The target is the phosphocarrier protein HPr from Clostridiaceae, a small protein of the bacterial sugar phosphotransferase system. The site covers its N-terminal strand, the neighbouring strands and loops, and part of a helix.

Target sequence: MIRKEFVIRNELGLHSRAAALFVKTTNKFMSDIFIERQDEKVNAKSIMGIMALGISKNSKITIVIDGPDEMEAIKALEKVINEDLLNL

Starting antibody Fv: VH: EVQLVESGGGLVQPGGSLRLSCAASGFTINNDLVHWVRQAPGKGLEWVASIDVKYGSTSYADSVKGRFTISADTSKNTAYLQMNSLRAEDTAVYYCARRKIVTDPTPGVNSNPVYWGQGTLVTVSS VL: DIQMTQSPSSLSASVGDRVTITCRASQSIGNRLAWYQQKPGKAPKLLIYSAAYLQSGVPSRFSGSRSGTDFTLTISSLQPEDFATYYCQQEDLISYTWTFGQGTKVEIK

Predicted complex (target, then binder):
């Protein structure tokens, strides 16, 4: 099980096309992926779940990944959050 | 070497209290989940409680809510199970188990994601 | 609450037999199911995680599969060291709670 904190730095946060790209990335992996914010936990593979968290720019989130491809998943999510979302 | 050692088991009368300890060595529990699991004589495994040591959040089985408290002291690298209002049906071997949580995984480094202690016996009898 | 119904409660088999143990979840749990082996007087040992993935150091005669909420542990050719009790276990990643099946005792004929 991997658990890592991130700061969301893109203008859209995890809304709109940014949420769509994020969920497209999480759905590539067999591992279970969850986002935790302020005692709420949601399935990070659900676009509706992610948008309901209200994740804006400068939000701190925790991502939990558990499964056989968890190492590949965390690398892909690090790239999405720190690079791809900033270039949208 | 990773080790978990349970202690504090023994004979206690109904209505009594015991505190179990789960001492960790070879790793720190700061970022782990610690679980207590019990097994009554000749019976199956029953999950009892868990603690997220980093954030302090806890969960309990319905059979023990309000009577048992799980805690951790990171300065002693030890988790605890405080058992109050003990009943005959609490008689069991109590295992602690560590669920590993990793923040920065290292490729090629393989470790057991769950490690178990050898158990401590609690007997609740008049 | 999620219930894990495991069957059979016990079975007798000979060395070399194919052994199958099943576990049913009361609702969808995805692939968040593990299989444990326990020998008398010992702590449980993880065999299978994520329904179908072999833990490091576990012999390849052990395998796991899923169909919906039904999960299966298979031992393709039973060995003398496989005499043990087997448990399925669900892990909830929201509450970090565990739920075990009732167990299956495998006895050698």
């Amino acid at each position: 099980m991997i658990r890592k904190e991130f700061v969301i730095r893109n203008e859209l946060g995890l809304h709109s096309r940014a949420a769509a790209l994020f969920v497209k990335t999480t759905n590539k992996f067999m591992s279970d992926i969850f986002i935790e914010r302020q005692d709420e936990k949601v399935n990070a593979k659900s676009i509706m779940g992610i948008m309901a968290l209200g994740i804006s720019k400068n939000s701190k989130i925790t991502i939990v990944i558990d499964g056989p491809d968890e190492m590949e998943a965390i690398k892909a999510l690090e790239k999405v959050i720190n690079e791809d979302l900033l270039n949208l | 070497e990773v080790q978990l050692v349970e202690s504090g088991g023994g004979l206690v009368q109904p209505g009594g209290s015991l505190r179990l300890s789960c001492a960790a060595s070879g790793f720190t529990i700061n970022n782990d989940l610690v679980h207590w699991v019990r097994q009554a004589p000749g019976k199956g495994l029953e999950w009892v409680a868990s603690i997220d040591v980093k954030y302090g959040s806890t969960s309990y089985a319905d059979s023990v809510k309000g009577r048992f408290t799980i805690s951790a002291d990171t300065s002693k690298n030890t988790a605890y199970l405080q058992m109050n209002s003990l009943r005959a049906e609490d008689t069991a071997v109590y295992y602690c188990a560590r669920r590993k949580i990793v923040t920065d995984p290292t490729p090629g480094v393989n470790s057991n994601p769950v490690y178990w202690g050898q158990g401590t016996l609690v007997t609740v009898s008049s | 609450d999620i219930q894990m119904t495991q069957s059979p409660s016990s079975l007798s088999a000979s060395v070399g037999d194919r052994v199958t143990i099943t576990c049913r979840a009361s609702q969808s749990i995805g692939n968040r199911l593990a299989w444990y082996q326990q020998k008398p007087g010992k702590a449980p040992k993880l065999l299978i995680y994520s329904a179908a993935y072999l833990q490091s150091g576990v012999p390849s005669r052990f395998s796991g599969s899923r169909s919906g909420t039904d999960f299966t542990l298979t031992i393709s050719s039973l060995q003398p060291e496989d005499f043990a009790t087997y448990y399925c276990q669900q892990e909830d990643l929201i509450s970090y709670t565990w739920t075990f099946g009732q167990g299956t005792k495998v006895e050698i004929k």

Numbering is sequential along each chain. Antibody residues are marked heavy or light, and unmarked residues belong to the target. All structures and outcomes here are computed, not measured, and real binding may differ.

In the starting design, which is the initial running best, heavy CDR-H3 runs along M1 to K4 and reaches M71. The light chain faces D32, F34, K41 and P68.

The first candidate combines heavy Y55R with light R32H, L93N and Y96W. Heavy Y55 touches R3 and E5, light R32 forms a salt bridge with D32, light L93 rests on F34, and light Y96 on M1. Predicted affinity falls relative to the running best. Heavy R55 pairs with E36, while light H32 and N93 hydrogen bond to D32. Losing the D32 salt bridge may contribute, though the swaps cannot be separated.

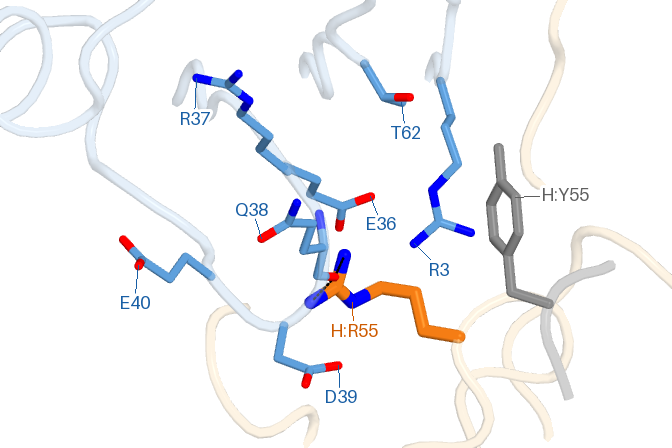
Heavy Y55R near R3, E36 and Q38, with the old side chain gray, the new one orange and target residues blue. These views use one predicted model apiece and draw its polar contacts as dashes; some don't hold up in repeat predictions, and the text doesn't count them.

Next come heavy P105Y, T106F and P107M with light Y53F. Heavy P105 lies against I2 and M71, heavy P107 against M71, and light Y53 against P68, while heavy T106 only grazes M71. Grafting these on greatly loosens the modelled grip. Heavy Y105 spreads along the helix and light F53 adds M30, but heavy F106 and M107 find no stable contact. The prolines may be needed to shape CDR-H3.

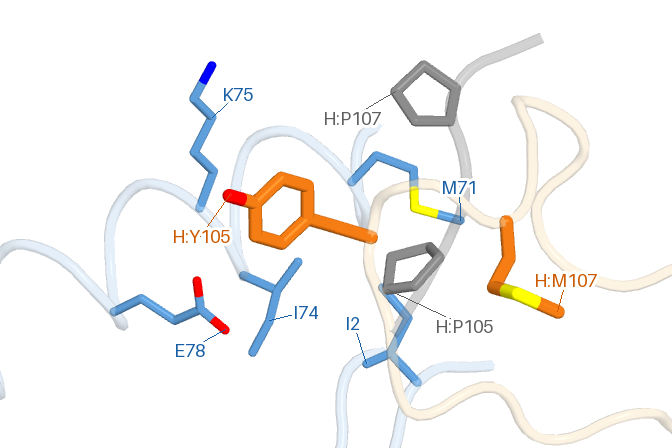
Heavy P105Y and P107M near I2, M71 and I74.

Light S50W replaces a CDR-L2 serine that only brushes G67 and P68. One would expect this variant to bind more tightly than the running best. The tryptophan covers S31, D32, D66, G67 and P68, probably filling space that serine leaves empty. The swap is carried forward.

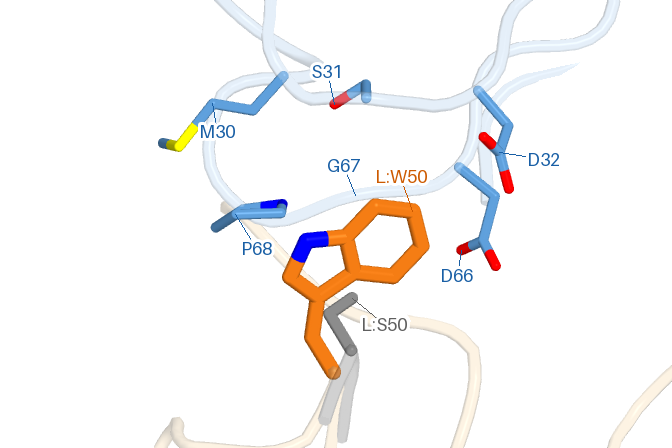
Light S50W beside D32, D66, G67 and P68.

Heavy K54Y, Y55W and K100P are tried with light I94F. Heavy Y55 lies on R3, heavy K54 and K100 skim R3 and M1 respectively, and light I94 contacts F34 and K41. With these, the binder is predicted to hold the target more firmly. Heavy Y54 meets R3 and hydrogen bonds to E5, while heavy W55 hydrogen bonds to E36 and lies against Q38 and T62. Heavy P100 and light F94 keep similar neighbours. Broader aromatic coverage by CDR-H2 is a plausible cause, but no swap is isolated. All four are kept.

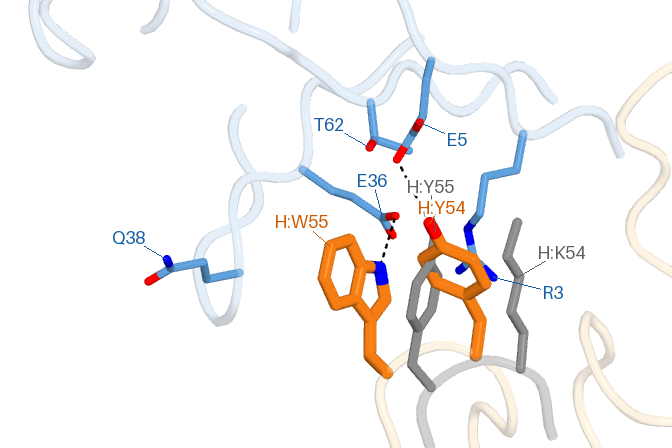
Heavy Y55W and K54Y near R3, E5, E36 and Q38.

Heavy D52A is paired with light Y53W. The aspartate bridges to R3 but sits near the like charge of E36, and the tyrosine rests on P68. Per the model, the pair probably impairs recognition severely. Light W53 adds M30, but heavy A52 makes no lasting contact, and heavy N31 and Y54 also let go of R3. The salt bridge may be worth more than the repulsion costs.

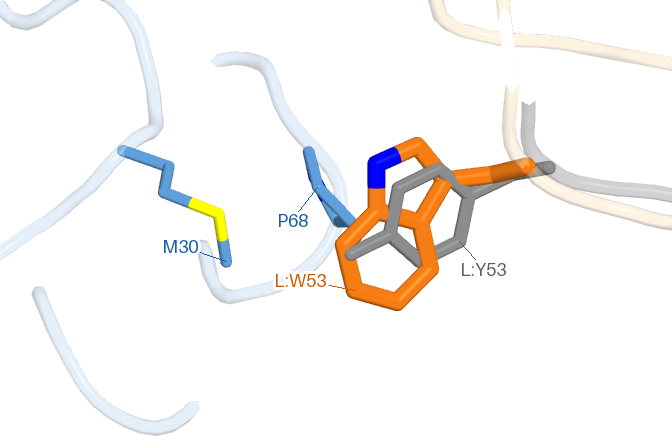
Light Y53W beside M30 and P68.

Heavy I101F changes a CDR-H3 residue that lies over M1, I2 and R3. Predicted affinity stays about level. The ring reaches V64 but gives up I2, apparently an even trade, and the swap is not adopted here.

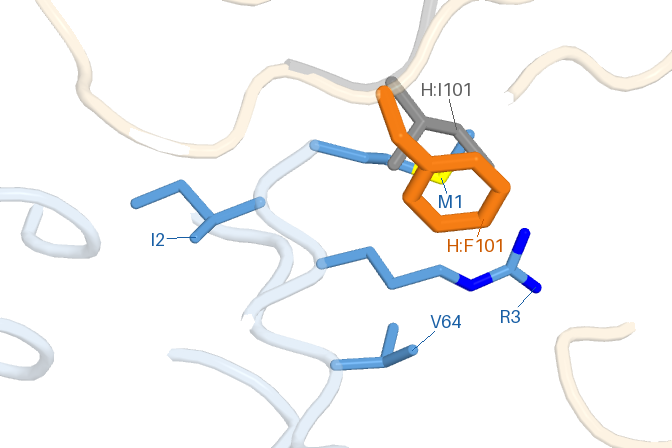
Heavy I101F among M1, I2, R3 and V64.

Another candidate joins heavy Y54F and P105V with light R32Y and F94Y. Heavy Y54 contacts R3 and E5, heavy P105 contacts I2 and M71, light R32 now bridges to both D32 and D66, and light F94 lies on F34 and K41. Grafting these on sharply loosens the predicted grip. No reliable binding arrangement emerges, so new contacts cannot be read. The lost positive charge is one suspect.

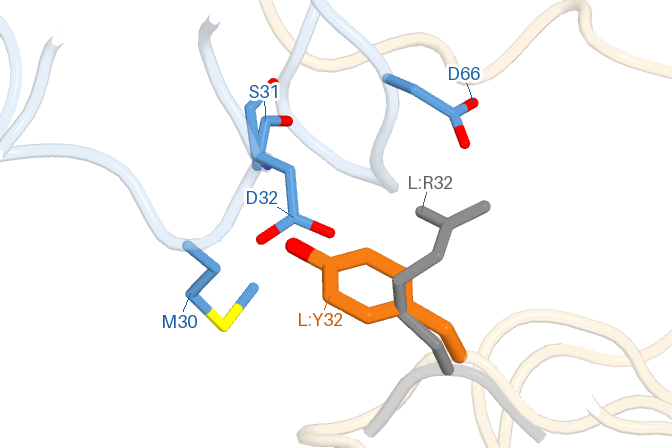
Light R32Y near D32 and D66, with the variant laid onto the earlier design's pose.

Light R32L alone replaces the CDR-L1 arginine that pairs with D32 and D66. One would expect much weaker binding than for the running best. The model cannot place the antibody with confidence. Leucine offers these carboxylates neither charge nor hydrogen bonds, which suggests that the salt bridges anchor the light chain.

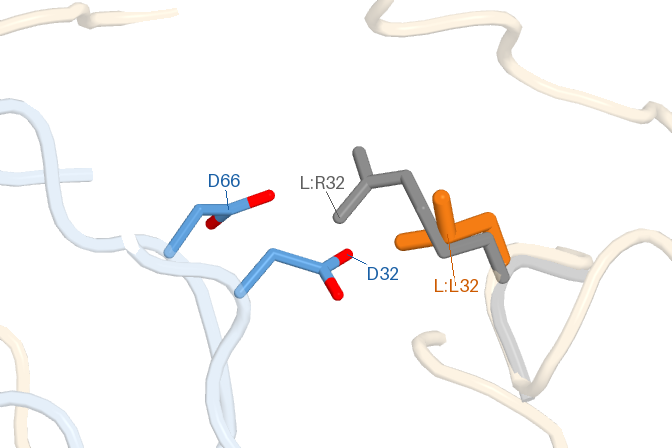
Light R32L facing D32 and D66, superimposed on the earlier design's pose.

Heavy P100V comes with light W50M, E91D and F94N. Heavy P100 grazes M1, light W50 covers the D66 to P68 loop, light E91 sits near the like charge of D66, and light F94 contacts F34 and K41. The binder is predicted to hold the target far less firmly, and its placement is uncertain. Removing two aromatic surfaces may be responsible, and light D91 remains acidic.

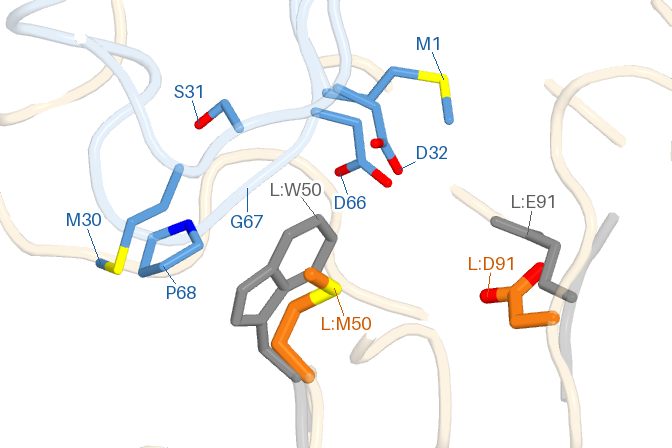
Light W50M and E91D near D66, G67 and P68, overlaid on the earlier design's pose.

Heavy I29F, W55R and I101W are combined with light R32N. Heavy I29 has no regular target partner, heavy W55 meets E36, Q38 and T62, heavy I101 covers M1 to R3, and light R32 pairs with D32 and D66. Per the model, recognition is probably badly impaired, with no dependable pose. Given the leucine result, losing light R32 could be enough to explain this.

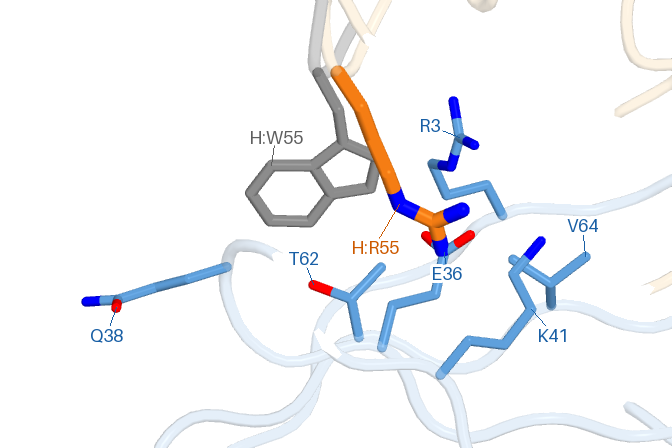
Heavy W55R near E36, Q38 and T62, set on the earlier design's pose.

Heavy R99F replaces the CDR-H3 arginine that forms a salt bridge with D66. Predicted affinity falls steeply, and the complex cannot be modelled with confidence. A phenyl ring probably leaves D66, already close to light E91, short of positive charge.

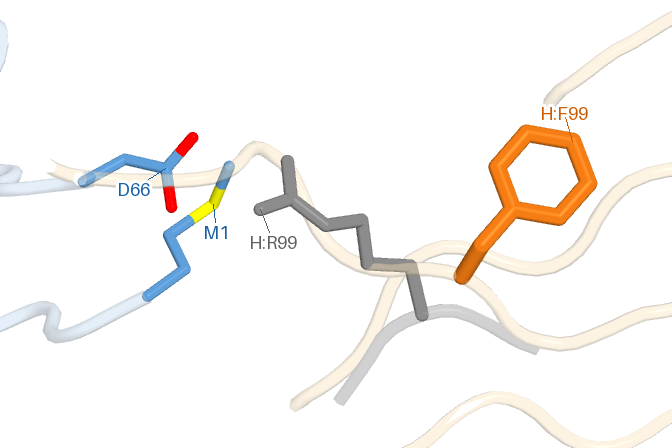
Heavy R99F near M1 and D66, laid onto the earlier design's pose.

Heavy I101W and P105S are tested with light W50S and L93F. Heavy I101 covers M1 to R3, heavy P105 meets I2 and M71, light W50 spans the D66 to P68 loop, and light L93 touches D32, F34 and K41. Grafting these on greatly loosens the computed grip. The antibody shifts, heavy S105 loses contact, and light S50 keeps only P68. Heavy W101 gives up I2, and light F93 loses the backbone hydrogen bond to K41. Undoing the earlier tryptophan gain likely accounts for part of the drop.

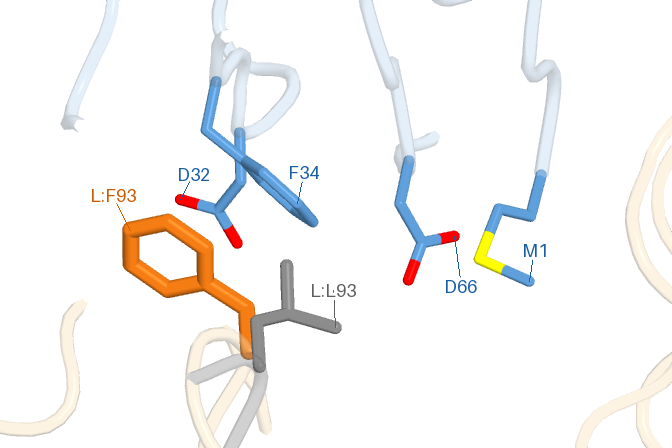
Light L93F near D32, F34 and D66.

Light F94L alters the CDR-L3 residue lying on F34 and K41. One would expect it to bind about as tightly as the running best. Leucine keeps F34 and releases K41, so a ring seems unnecessary here. The running best retains phenylalanine.

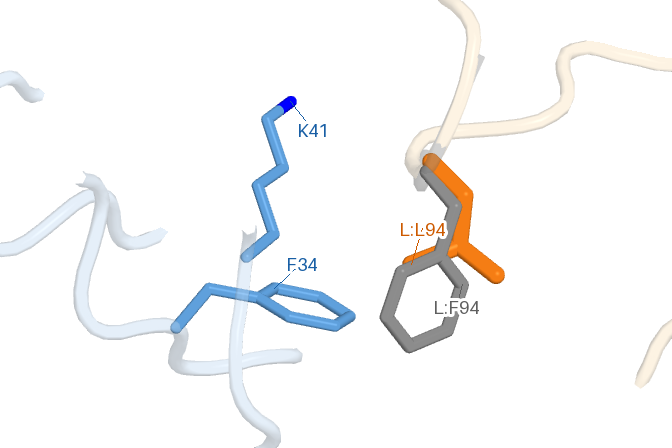
Light F94L beside F34 and K41.

Heavy R99Y returns to the arginine paired with D66. With it, the binder is predicted to hold the target far less firmly, and no trustworthy pose appears. As with phenylalanine, the charge is gone, and a hydroxyl apparently cannot stand in for it.

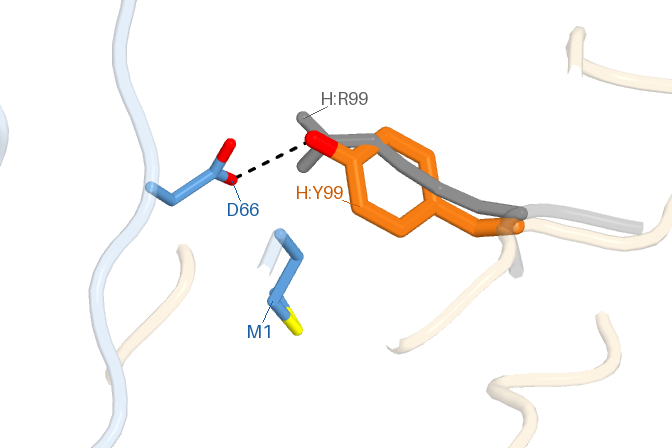
Heavy R99Y near M1 and D66, superimposed on the earlier design's pose.

Heavy I101F is now paired with light N31Y. The isoleucine covers M1 to R3, and the asparagine has no consistent target contact. Per the model, the pair probably enhances recognition. Heavy F101 again reaches V64, light Y31 settles on P68, and light W50 gains a hydrogen bond to D66. Since heavy I101F alone is neutral, the tyrosine likely supplies the gain, by itself or in concert with it. Both are carried forward.

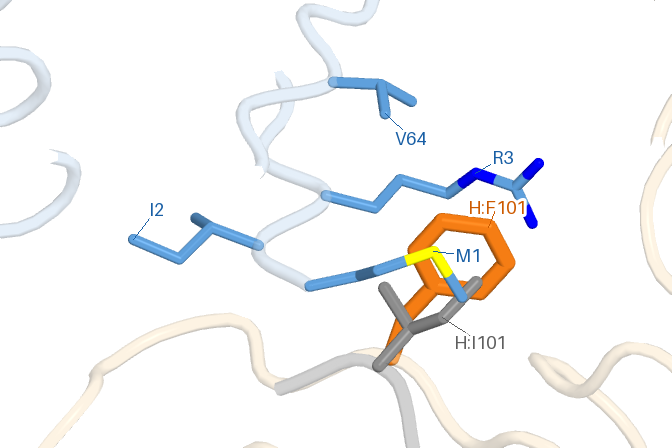
Heavy I101F next to M1, I2, R3 and V64.

Heavy L33G and R99V accompany light Y53F and Y96E. Both heavy residues touch M1, and heavy R99 also pairs with D66. Light Y53 rests on P68, and light Y96 now hydrogen bonds to E36 and K41. Predicted affinity falls sharply. The antibody sits differently, with heavy G33 and V99 out of contact, light F53 on M30 and light E96 just grazing K24. Losing heavy R99 is again a likely factor.

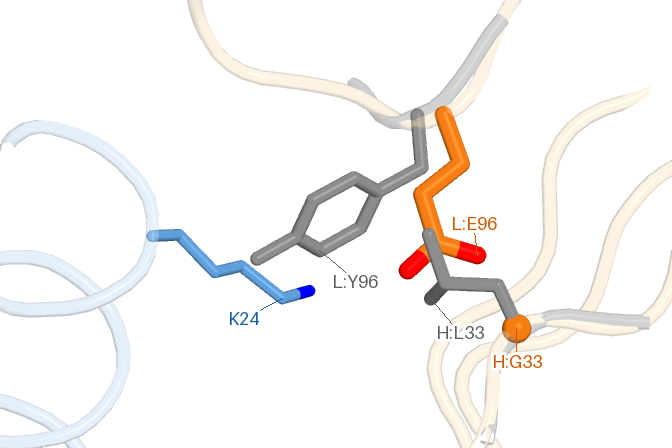
Light Y96E and heavy L33G with K24, the old binder laid onto the new pose.

Heavy T103P and N112R are combined with light F94Y and Y96W. Heavy T103 hydrogen bonds to the R3 backbone and touches K4, heavy N112 skims M1 and D66, light F94 contacts F34 and K41, and light Y96 bonds to E36 and K41. Grafting these on greatly loosens the predicted grip. Heavy P103 hardly reaches the strand, heavy R112 finds no partner, and light Y94 loses F34. Light W96 lies against M1, K41 and V64 without the tyrosine's hydrogen bonds. Lost polar contacts may matter, but no single swap can be blamed.

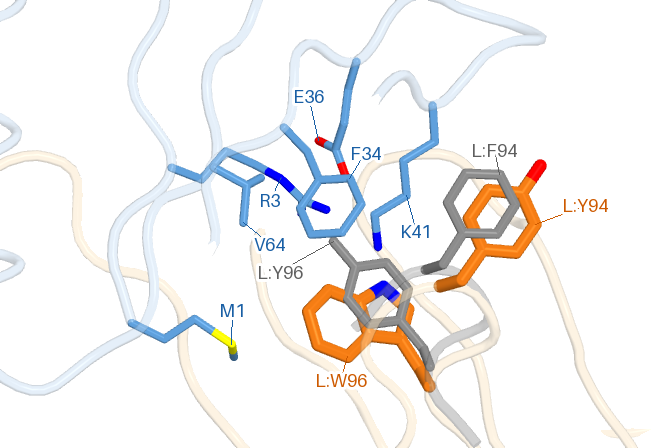
Light Y96W and F94Y near M1, F34, E36 and K41.

The best design overall carries heavy K54Y, Y55W, K100P and I101F with light N31Y, S50W and I94F. It is predicted to bind far better than the start, with a confidently modelled interface.

Final sequence: VH: EVQLVESGGGLVQPGGSLRLSCAASGFTINNDLVHWVRQAPGKGLEWVASIDVYWGSTSYADSVKGRFTISADTSKNTAYLQMNSLRAEDTAVYYCARRPFVTDPTPGVNSNPVYWGQGTLVTVSS VL: DIQMTQSPSSLSASVGDRVTITCRASQSIGYRLAWYQQKPGKAPKLLIYWAAYLQSGVPSRFSGSRSGTDFTLTISSLQPEDFATYYCQQEDLFSYTWTFGQGTKVEIK

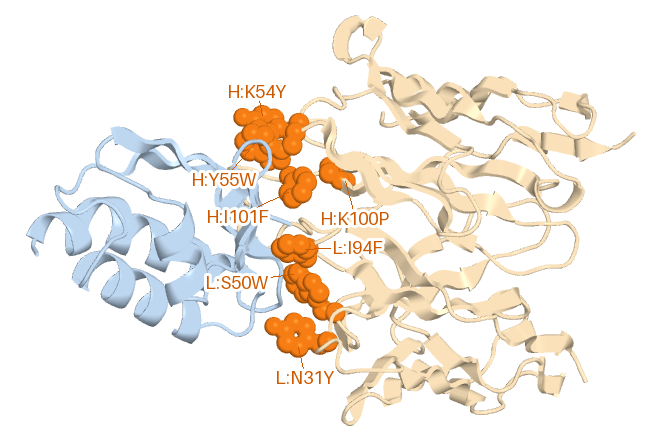
The final complex, with the target pale blue, the binder pale orange and side chains that differ from the start as orange spheres.

The predictions favor arginines at light 32 and heavy 99, facing the acidic D32 and D66 patch, and aromatic cover on the loop around P68 from light W50 and probably light Y31. Along the N-terminal strand, heavy V102 pairs backbone to backbone with M1 and R3. Heavy 101 accepts isoleucine or phenylalanine, and light 94 accepts phenylalanine or leucine against F34.

On evidence from combined swaps only, they also favor aspartate at heavy 52 for R3, tryptophan at heavy 55 near E36, threonine at heavy 103, prolines at heavy 105 and 107 by M71, and tyrosine at light 96. The clearest things to avoid are replacing either arginine with an uncharged residue and shrinking light W50.